The starting design is a nanobody set against the strands and neighbouring loops of a translation elongation factor EFTu-like domain-containing protein from Ruania. All the structures and outcomes here come from model predictions, with no experiment behind them.

Target, possibly one domain of the protein: MFWRKRKAKDSATTTGPTEFTAGSLTVESVFTITGRGTVVAGTVDSGSLAEGQHVTVLRSGQVVVASRIAGVEMFQQRGTVAEAGVQAGLLLEGVHRTMVEPGDVVVG

Starting nanobody: QVQLVESGGGLVRPGGSLRLSCAASGSISSLFFVGWYRQAPGKQRELVARIFSSGSIEYADSVKGRFTISRDNAKNAVYLQMNSLKPEDTAVYYCNAAGFGGDGGEYWGQGTQVTVSS

Residues are numbered sequentially along each chain, without an antibody scheme. In CDR1, F32 lies across target F31, E73, F75, A88 and G89, while F33 covers target F31 and I33. CDR2 brings R50 and F52 against that isoleucine, hydrogen-bonds to target E73 through S54, and forms a salt bridge to target R36 through E58. In CDR3, A98 meets target F31 and F100 rests around target A88. Framework Y37 hydrogen-bonds to the backbone of target T34.

## Round 1: S54M/G99T/G102Y

These swaps replace S54, the partner of target E73, and two CDR3 glycines that skim target E28, S29 and F31. The variant is much less likely to bind, by the model. It cannot be placed reliably, so a lost hydrogen bond and a stiffer loop are only possible explanations.

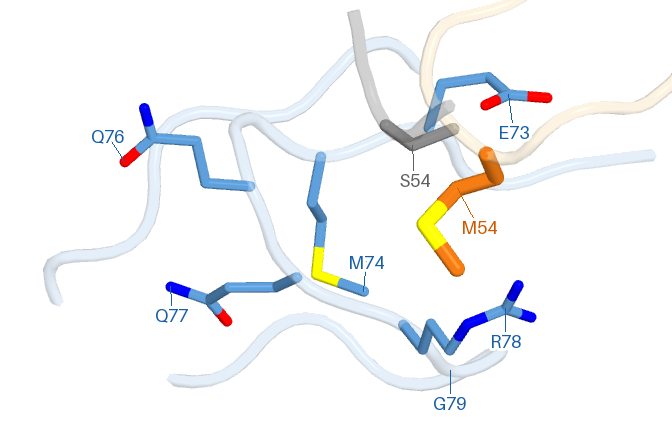
S54M near target E73 and R78, with the old side chain gray, the new one orange and target residues blue. These views use one predicted model apiece and draw its polar contacts as dashes; only those that persist from model to model count as bonds in the text.

## Round 2: S30M/F100H/G105M

In the starting design, S30 of CDR1 grazes target F75, F100 rests on target A41, F75, Q87 and A88, and G105 has no lasting contact. Swapping all three gives a poorer predicted binder. Its placement is uncertain, though histidine may be too polar for the patch that phenylalanine covers.

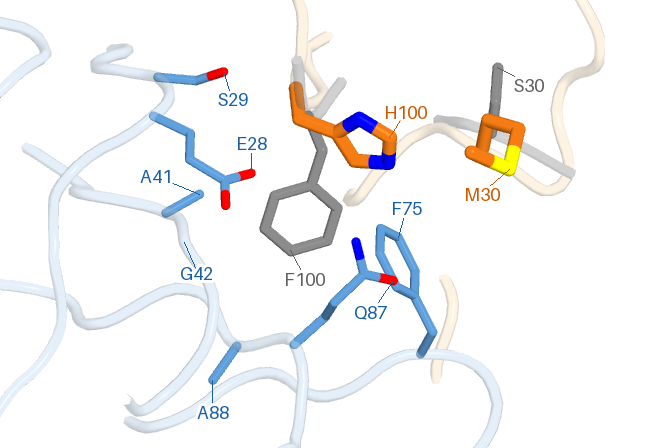
F100H and S30M, with target A41, F75, Q87 and A88.

## Round 3: S53I/S54T/F100G

Branched side chains replace the CDR2 serines that meet target F75 and E73, and F100 gives up its ring beside target A88. Predicted binding falls sharply, and no dependable complex emerges. Stripping away the ring is a plausible cause, but so is crowding in CDR2.

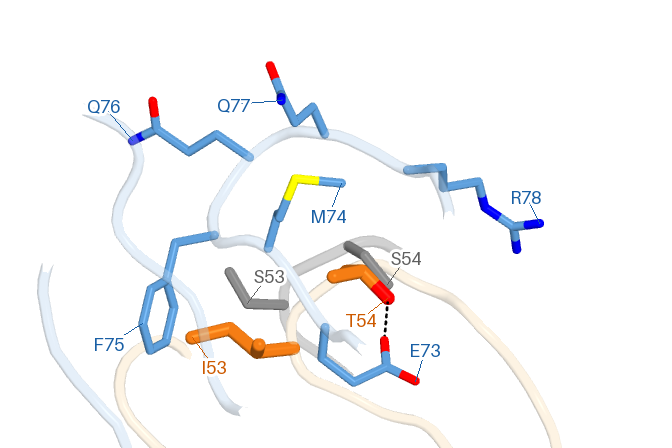
S54T and S53I beside target E73, F75 and Q76.

## Round 4: S30G

S30, at the fringe of target F75, loses its side chain. By the model, the chance of binding is about the same, and the start remains the running best. Glycine still grazes F75, while binder R50 slips off target I33. The serine seems to contribute little.

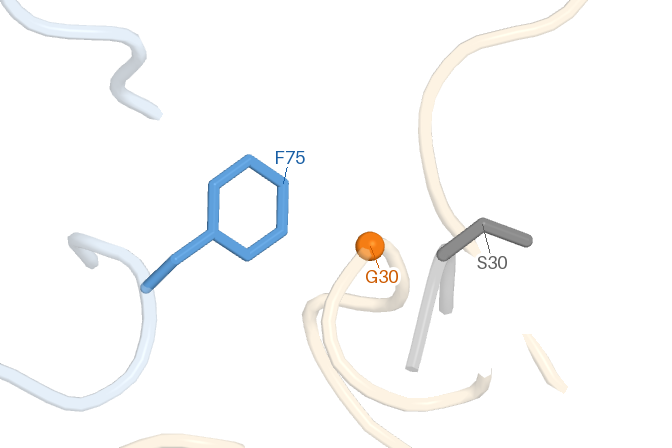
S30G next to target F75.

## Round 5: E106R

This swap reverses the charge of CDR3 residue E106, which lightly brushes target F31, T32 and T34. The result is a far poorer predicted binder, with no trustworthy pose. Such faint contacts do not explain the drop, although a long, positive side chain might crowd the strand or be repelled by target R97.

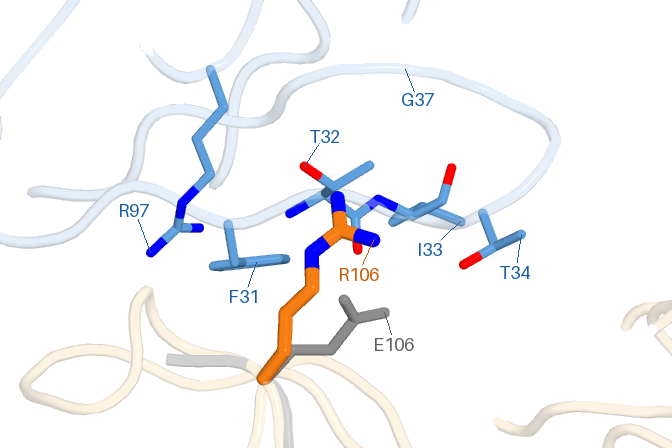
E106R laid onto the earlier design's pose, with target F31, T32, T34 and R97.

## Round 6: F33L/A98V/G101R

F33 and A98 share target F31, with F33 also on target I33, and G101 passes close to target E28 and S29. With all three swapped, the nanobody is less likely to bind, by the model. No clear pose is available, but reshaping both side chains may spoil the fit around the target's ring.

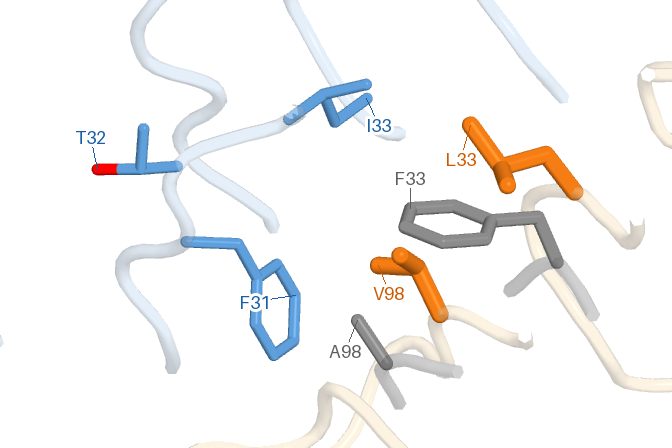
F33L and A98V around target F31, T32 and I33.

## Round 7: E58D/A98L/F100W

The acid paired with target R36 shortens, while A98 on target F31 and F100 on the target's A88 patch both grow. This makes a poorer predicted binder. The model settles on no pose; two enlarged CDR3 residues could be too much bulk together, but no single swap can be blamed.

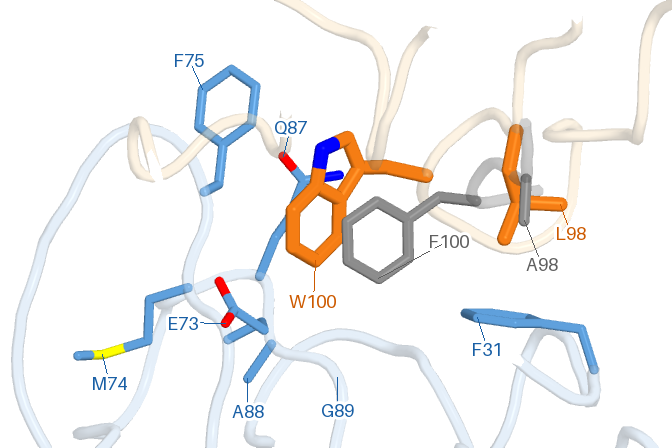
F100W and A98L, with target F31, F75, Q87 and A88.

## Round 8: S53E

Glutamate replaces S53, which leans on target F75. The model rates binding as less likely and leaves the placement unresolved. A negative charge probably sits badly against an aromatic ring with the target's acidic E73 nearby.

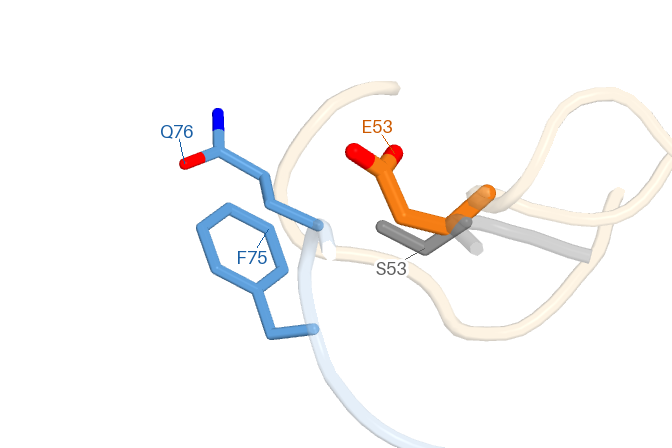
S53E beside target F75 and Q76.

## Round 9: S54R

S54 trades the hydroxyl that bonds to target E73 for an arginine side chain. Out comes a poorer predicted binder, without a reliable pose. Opposite charges look attractive here, but the site probably needs a short hydrogen-bond donor, and arginine may overshoot.

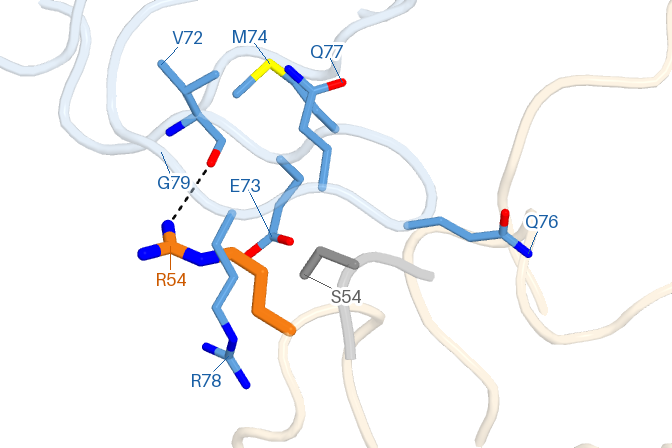
S54R near target E73, Q77 and R78.

## Round 10: S53N/G99D/F100W

S53 lies on target F75, G99 skims target S29 and F31, and F100 covers target A41, F75, Q87 and A88. With these swaps the design is more likely to bind, by the model, and becomes the running best.

N53 keeps target F75 and hydrogen-bonds to the backbone of Q76. W100 spreads over target M74, F75, Q87 and A88, its backbone bonding to target S29, while D99 only grazes target F31. Binder F32 also reaches target V39, and the G104 backbone bonds to target R97. The broader ring and added hydrogen bonds plausibly help, though tryptophan was also present in round 7, so its company matters.

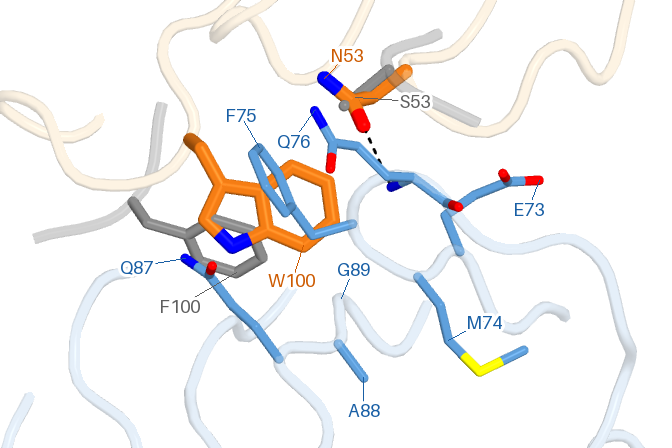
F100W and S53N, with target M74, F75, Q76, Q87 and A88.

## Round 11: R50L

In the new running best, R50 of CDR2 holds its positive charge close to target R36, and leucine now takes its place. The variant is a better predicted binder, so L50 is carried forward. It settles on target I33, as does binder F52, and binder F33 gains target F31. Relief of repulsion and better hydrophobic cover probably outweigh the contacts that G104 loses with target R97 and E106 with target I33 and T34.

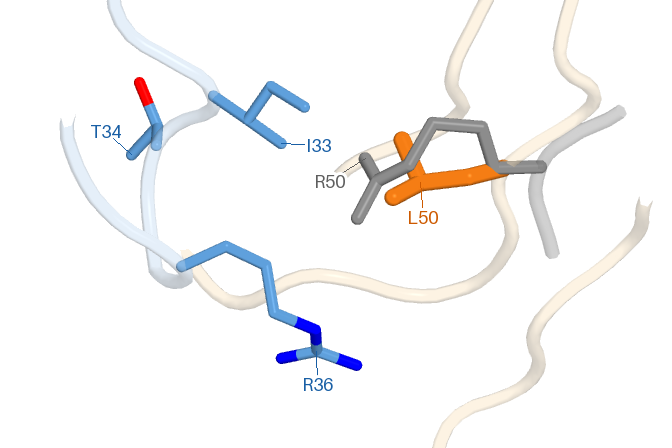
R50L beside target I33, T34 and R36.

## Round 12: F32L/G55L/G104V

F32 spans target F31, V39, E73 and G89, the G55 backbone bonds to target R78, and G104 hovers near target V30 and R97. The three swaps leave a much poorer predicted binder. L32 retains only target F31, L55 preserves the backbone bond, and V104 has no stable partner. The shrunken footprint at position 32 looks the likeliest cause.

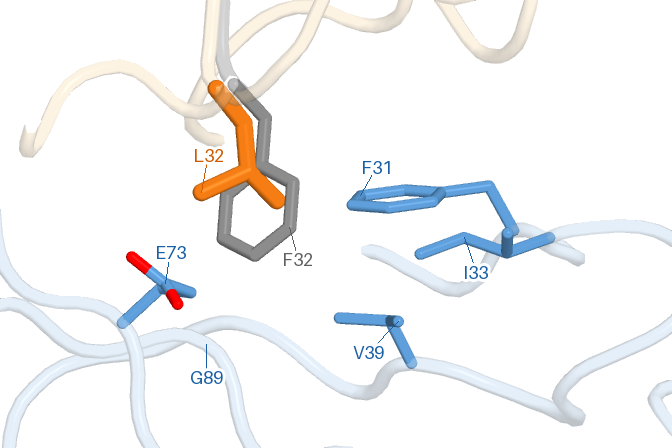
F32L, with target F31, V39, E73 and G89.

## Round 13: F32Y/F33W/G55A

Both CDR1 rings grow, F32 over target V39 and G89 and F33 over target F31 and I33, while G55 beside target R78 gains a methyl. Binding becomes less likely, by the model. W33 keeps its partners, but Y32 loses target G89, A55 its bond to target R78, and W100 its bond to target S29. The extra bulk may nudge the loops out of position.

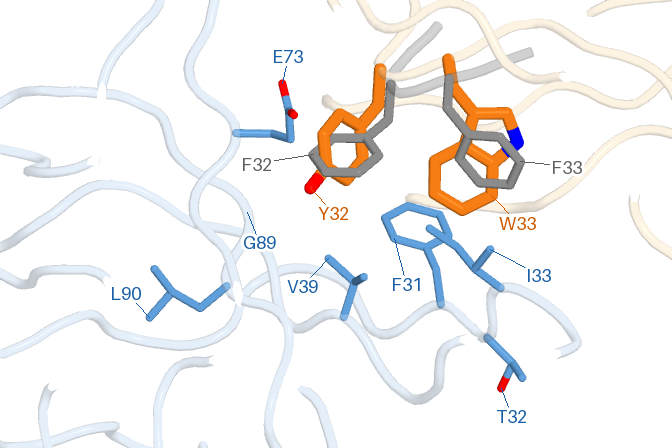
F32Y and F33W against target F31, I33, V39 and E73.

## Round 14: I57T/E58D/E106Q

I57 in CDR2 has no regular partner, E58 pairs with target R36, and E106 rests on target T32. Swapping them yields a better predicted binder, which takes over as the running best.

D58 keeps the salt bridge and lies against target R36, which also gains a bond from the binder's Y59 backbone. Q106 hydrogen-bonds to the backbone of target T32, and T57 stays out of contact. Binder D103 gains a backbone-to-backbone bond with target V30 and a salt bridge to target R97. These polar links probably outweigh some lost packing, including binder F33 on target F31, but the credit cannot be divided among the swaps.

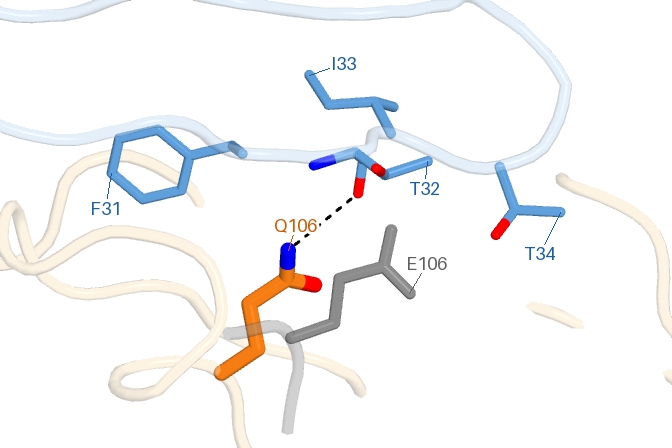
E106Q alongside target F31, T32, I33 and T34.

## Round 15: S30R/F33K/Q106T

Positive side chains replace S30, at the edge of target F75, and F33, on target I33; threonine replaces Q106, bonded to target T32. The model finds this design far less likely to bind. R30 stays peripheral, K33 hardly reaches the isoleucine, T106 loses contact, and D103 drops its backbone bond to target V30. Lost hydrophobic cover and a loosened CDR3 may both contribute.

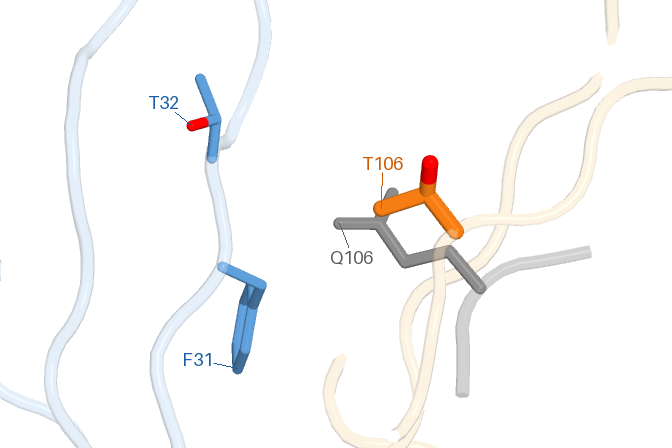
Q106T near target F31 and T32.

## Round 16: L50R/N53S/G102Y

L50 on target I33 and N53 on target F75 and Q76 revert to their starting residues, while G102, skimming target S29 to F31, becomes tyrosine. The combination is a poorer predicted binder. R50 leaves the isoleucine to bond with the backbone of target T34, S53 keeps the Q76 bond but loses F75, and Y102 makes only glancing contact. Round 11 suggests that restoring arginine accounts for part of the loss.

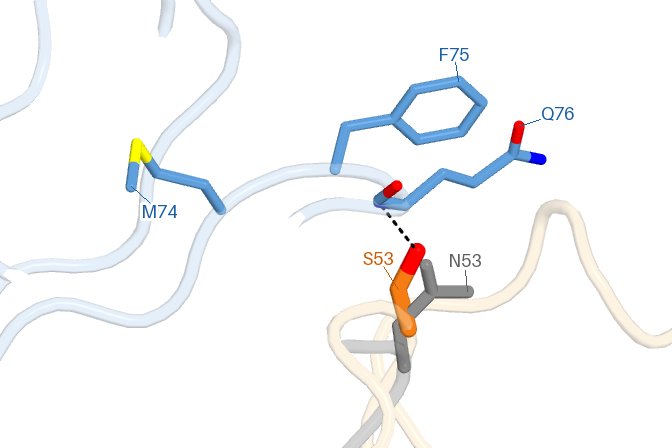
N53S beside target M74, F75 and Q76.

## Round 17: D58Y

Tyrosine replaces D58, which both lies against target R36 and pairs with its charge. By the model, binding is now much less likely. The ring still touches the arginine, but the salt bridge goes, along with the backbone bonds from binder Y59 to R36 and W100 to target S29. Gains elsewhere do not compensate, which suggests that the negative charge is what matters here.

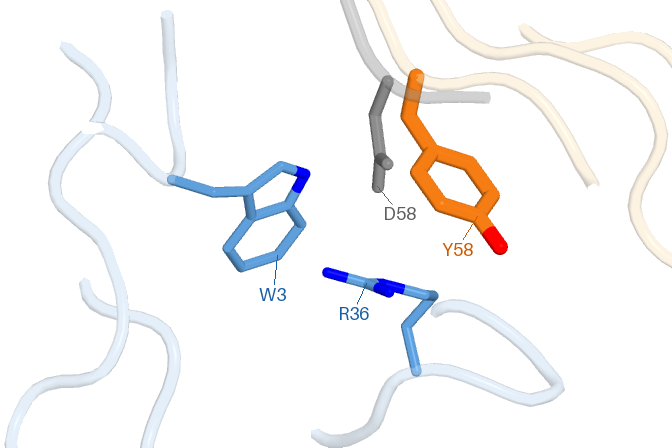
D58Y with target R36 and W3.

## Round 18: F32Y/S54W/D103E

F32 covers target F31, V39, E73 and G89, S54 bonds to target E73 and R78, and D103 engages target V30, F31, T32 and R97. Enlarging all three produces a far poorer predicted binder. With no credible pose to inspect, I can only suspect that these closely fitted sites lack the room.

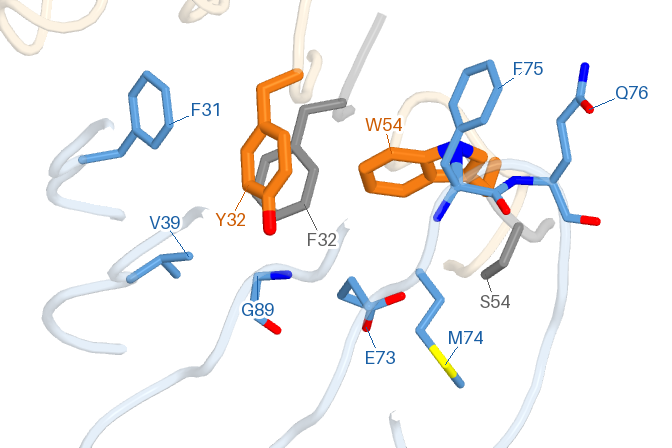
S54W and F32Y, with target F31, V39, E73 and G89.

## What the predictions favor

The best design overall comes from round 14 and carries R50L/S53N/I57T/E58D/G99D/F100W/E106Q. It is a far better predicted binder than the start, and its interface is modelled with confidence.

Final nanobody: QVQLVESGGGLVRPGGSLRLSCAASGSISSLFFVGWYRQAPGKQRELVALIFNSGSTDYADSVKGRFTISRDNAKNAVYLQMNSLKPEDTAVYYCNAADWGGDGGQYWGQGTQVTVSS

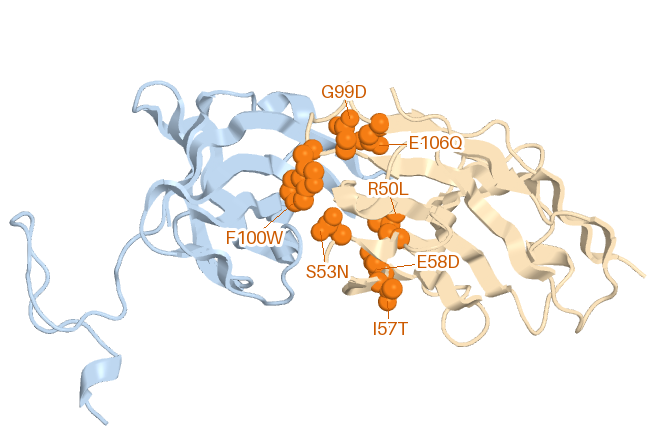
The whole final complex, with the target pale blue, the binder pale orange and side chains that differ from the start as orange spheres.

The predictions favor a hydrophobic centre over target F31, I33 and V39, supplied by binder F32, F33, L50, F52 and A98. Leucine in place of arginine at 50 is the one improvement shown in isolation. Beside this centre, a large aromatic at 100 covers target M74, F75, Q87 and A88.

Around it, the model prefers polar side chains of suitable reach: an acid at 58 for target R36, asparagine at 53 for target F75 and Q76, and a small serine at 54 for target E73 and R78. In CDR3, aspartate at 103 pairs with target R97 and, along with glutamine at 106, fastens the loop to the target's strand backbone. T57 and D99 arrived with other swaps and have no demonstrated role.

The single swaps argue against arginine at 50, 54 or 106, glutamate at 53, and trading the acid at 58 for a ring. Less directly, the combined swaps argue against changing the phenylalanines at 32 and 33, shrinking the aromatic at 100, or adding bulk at 54.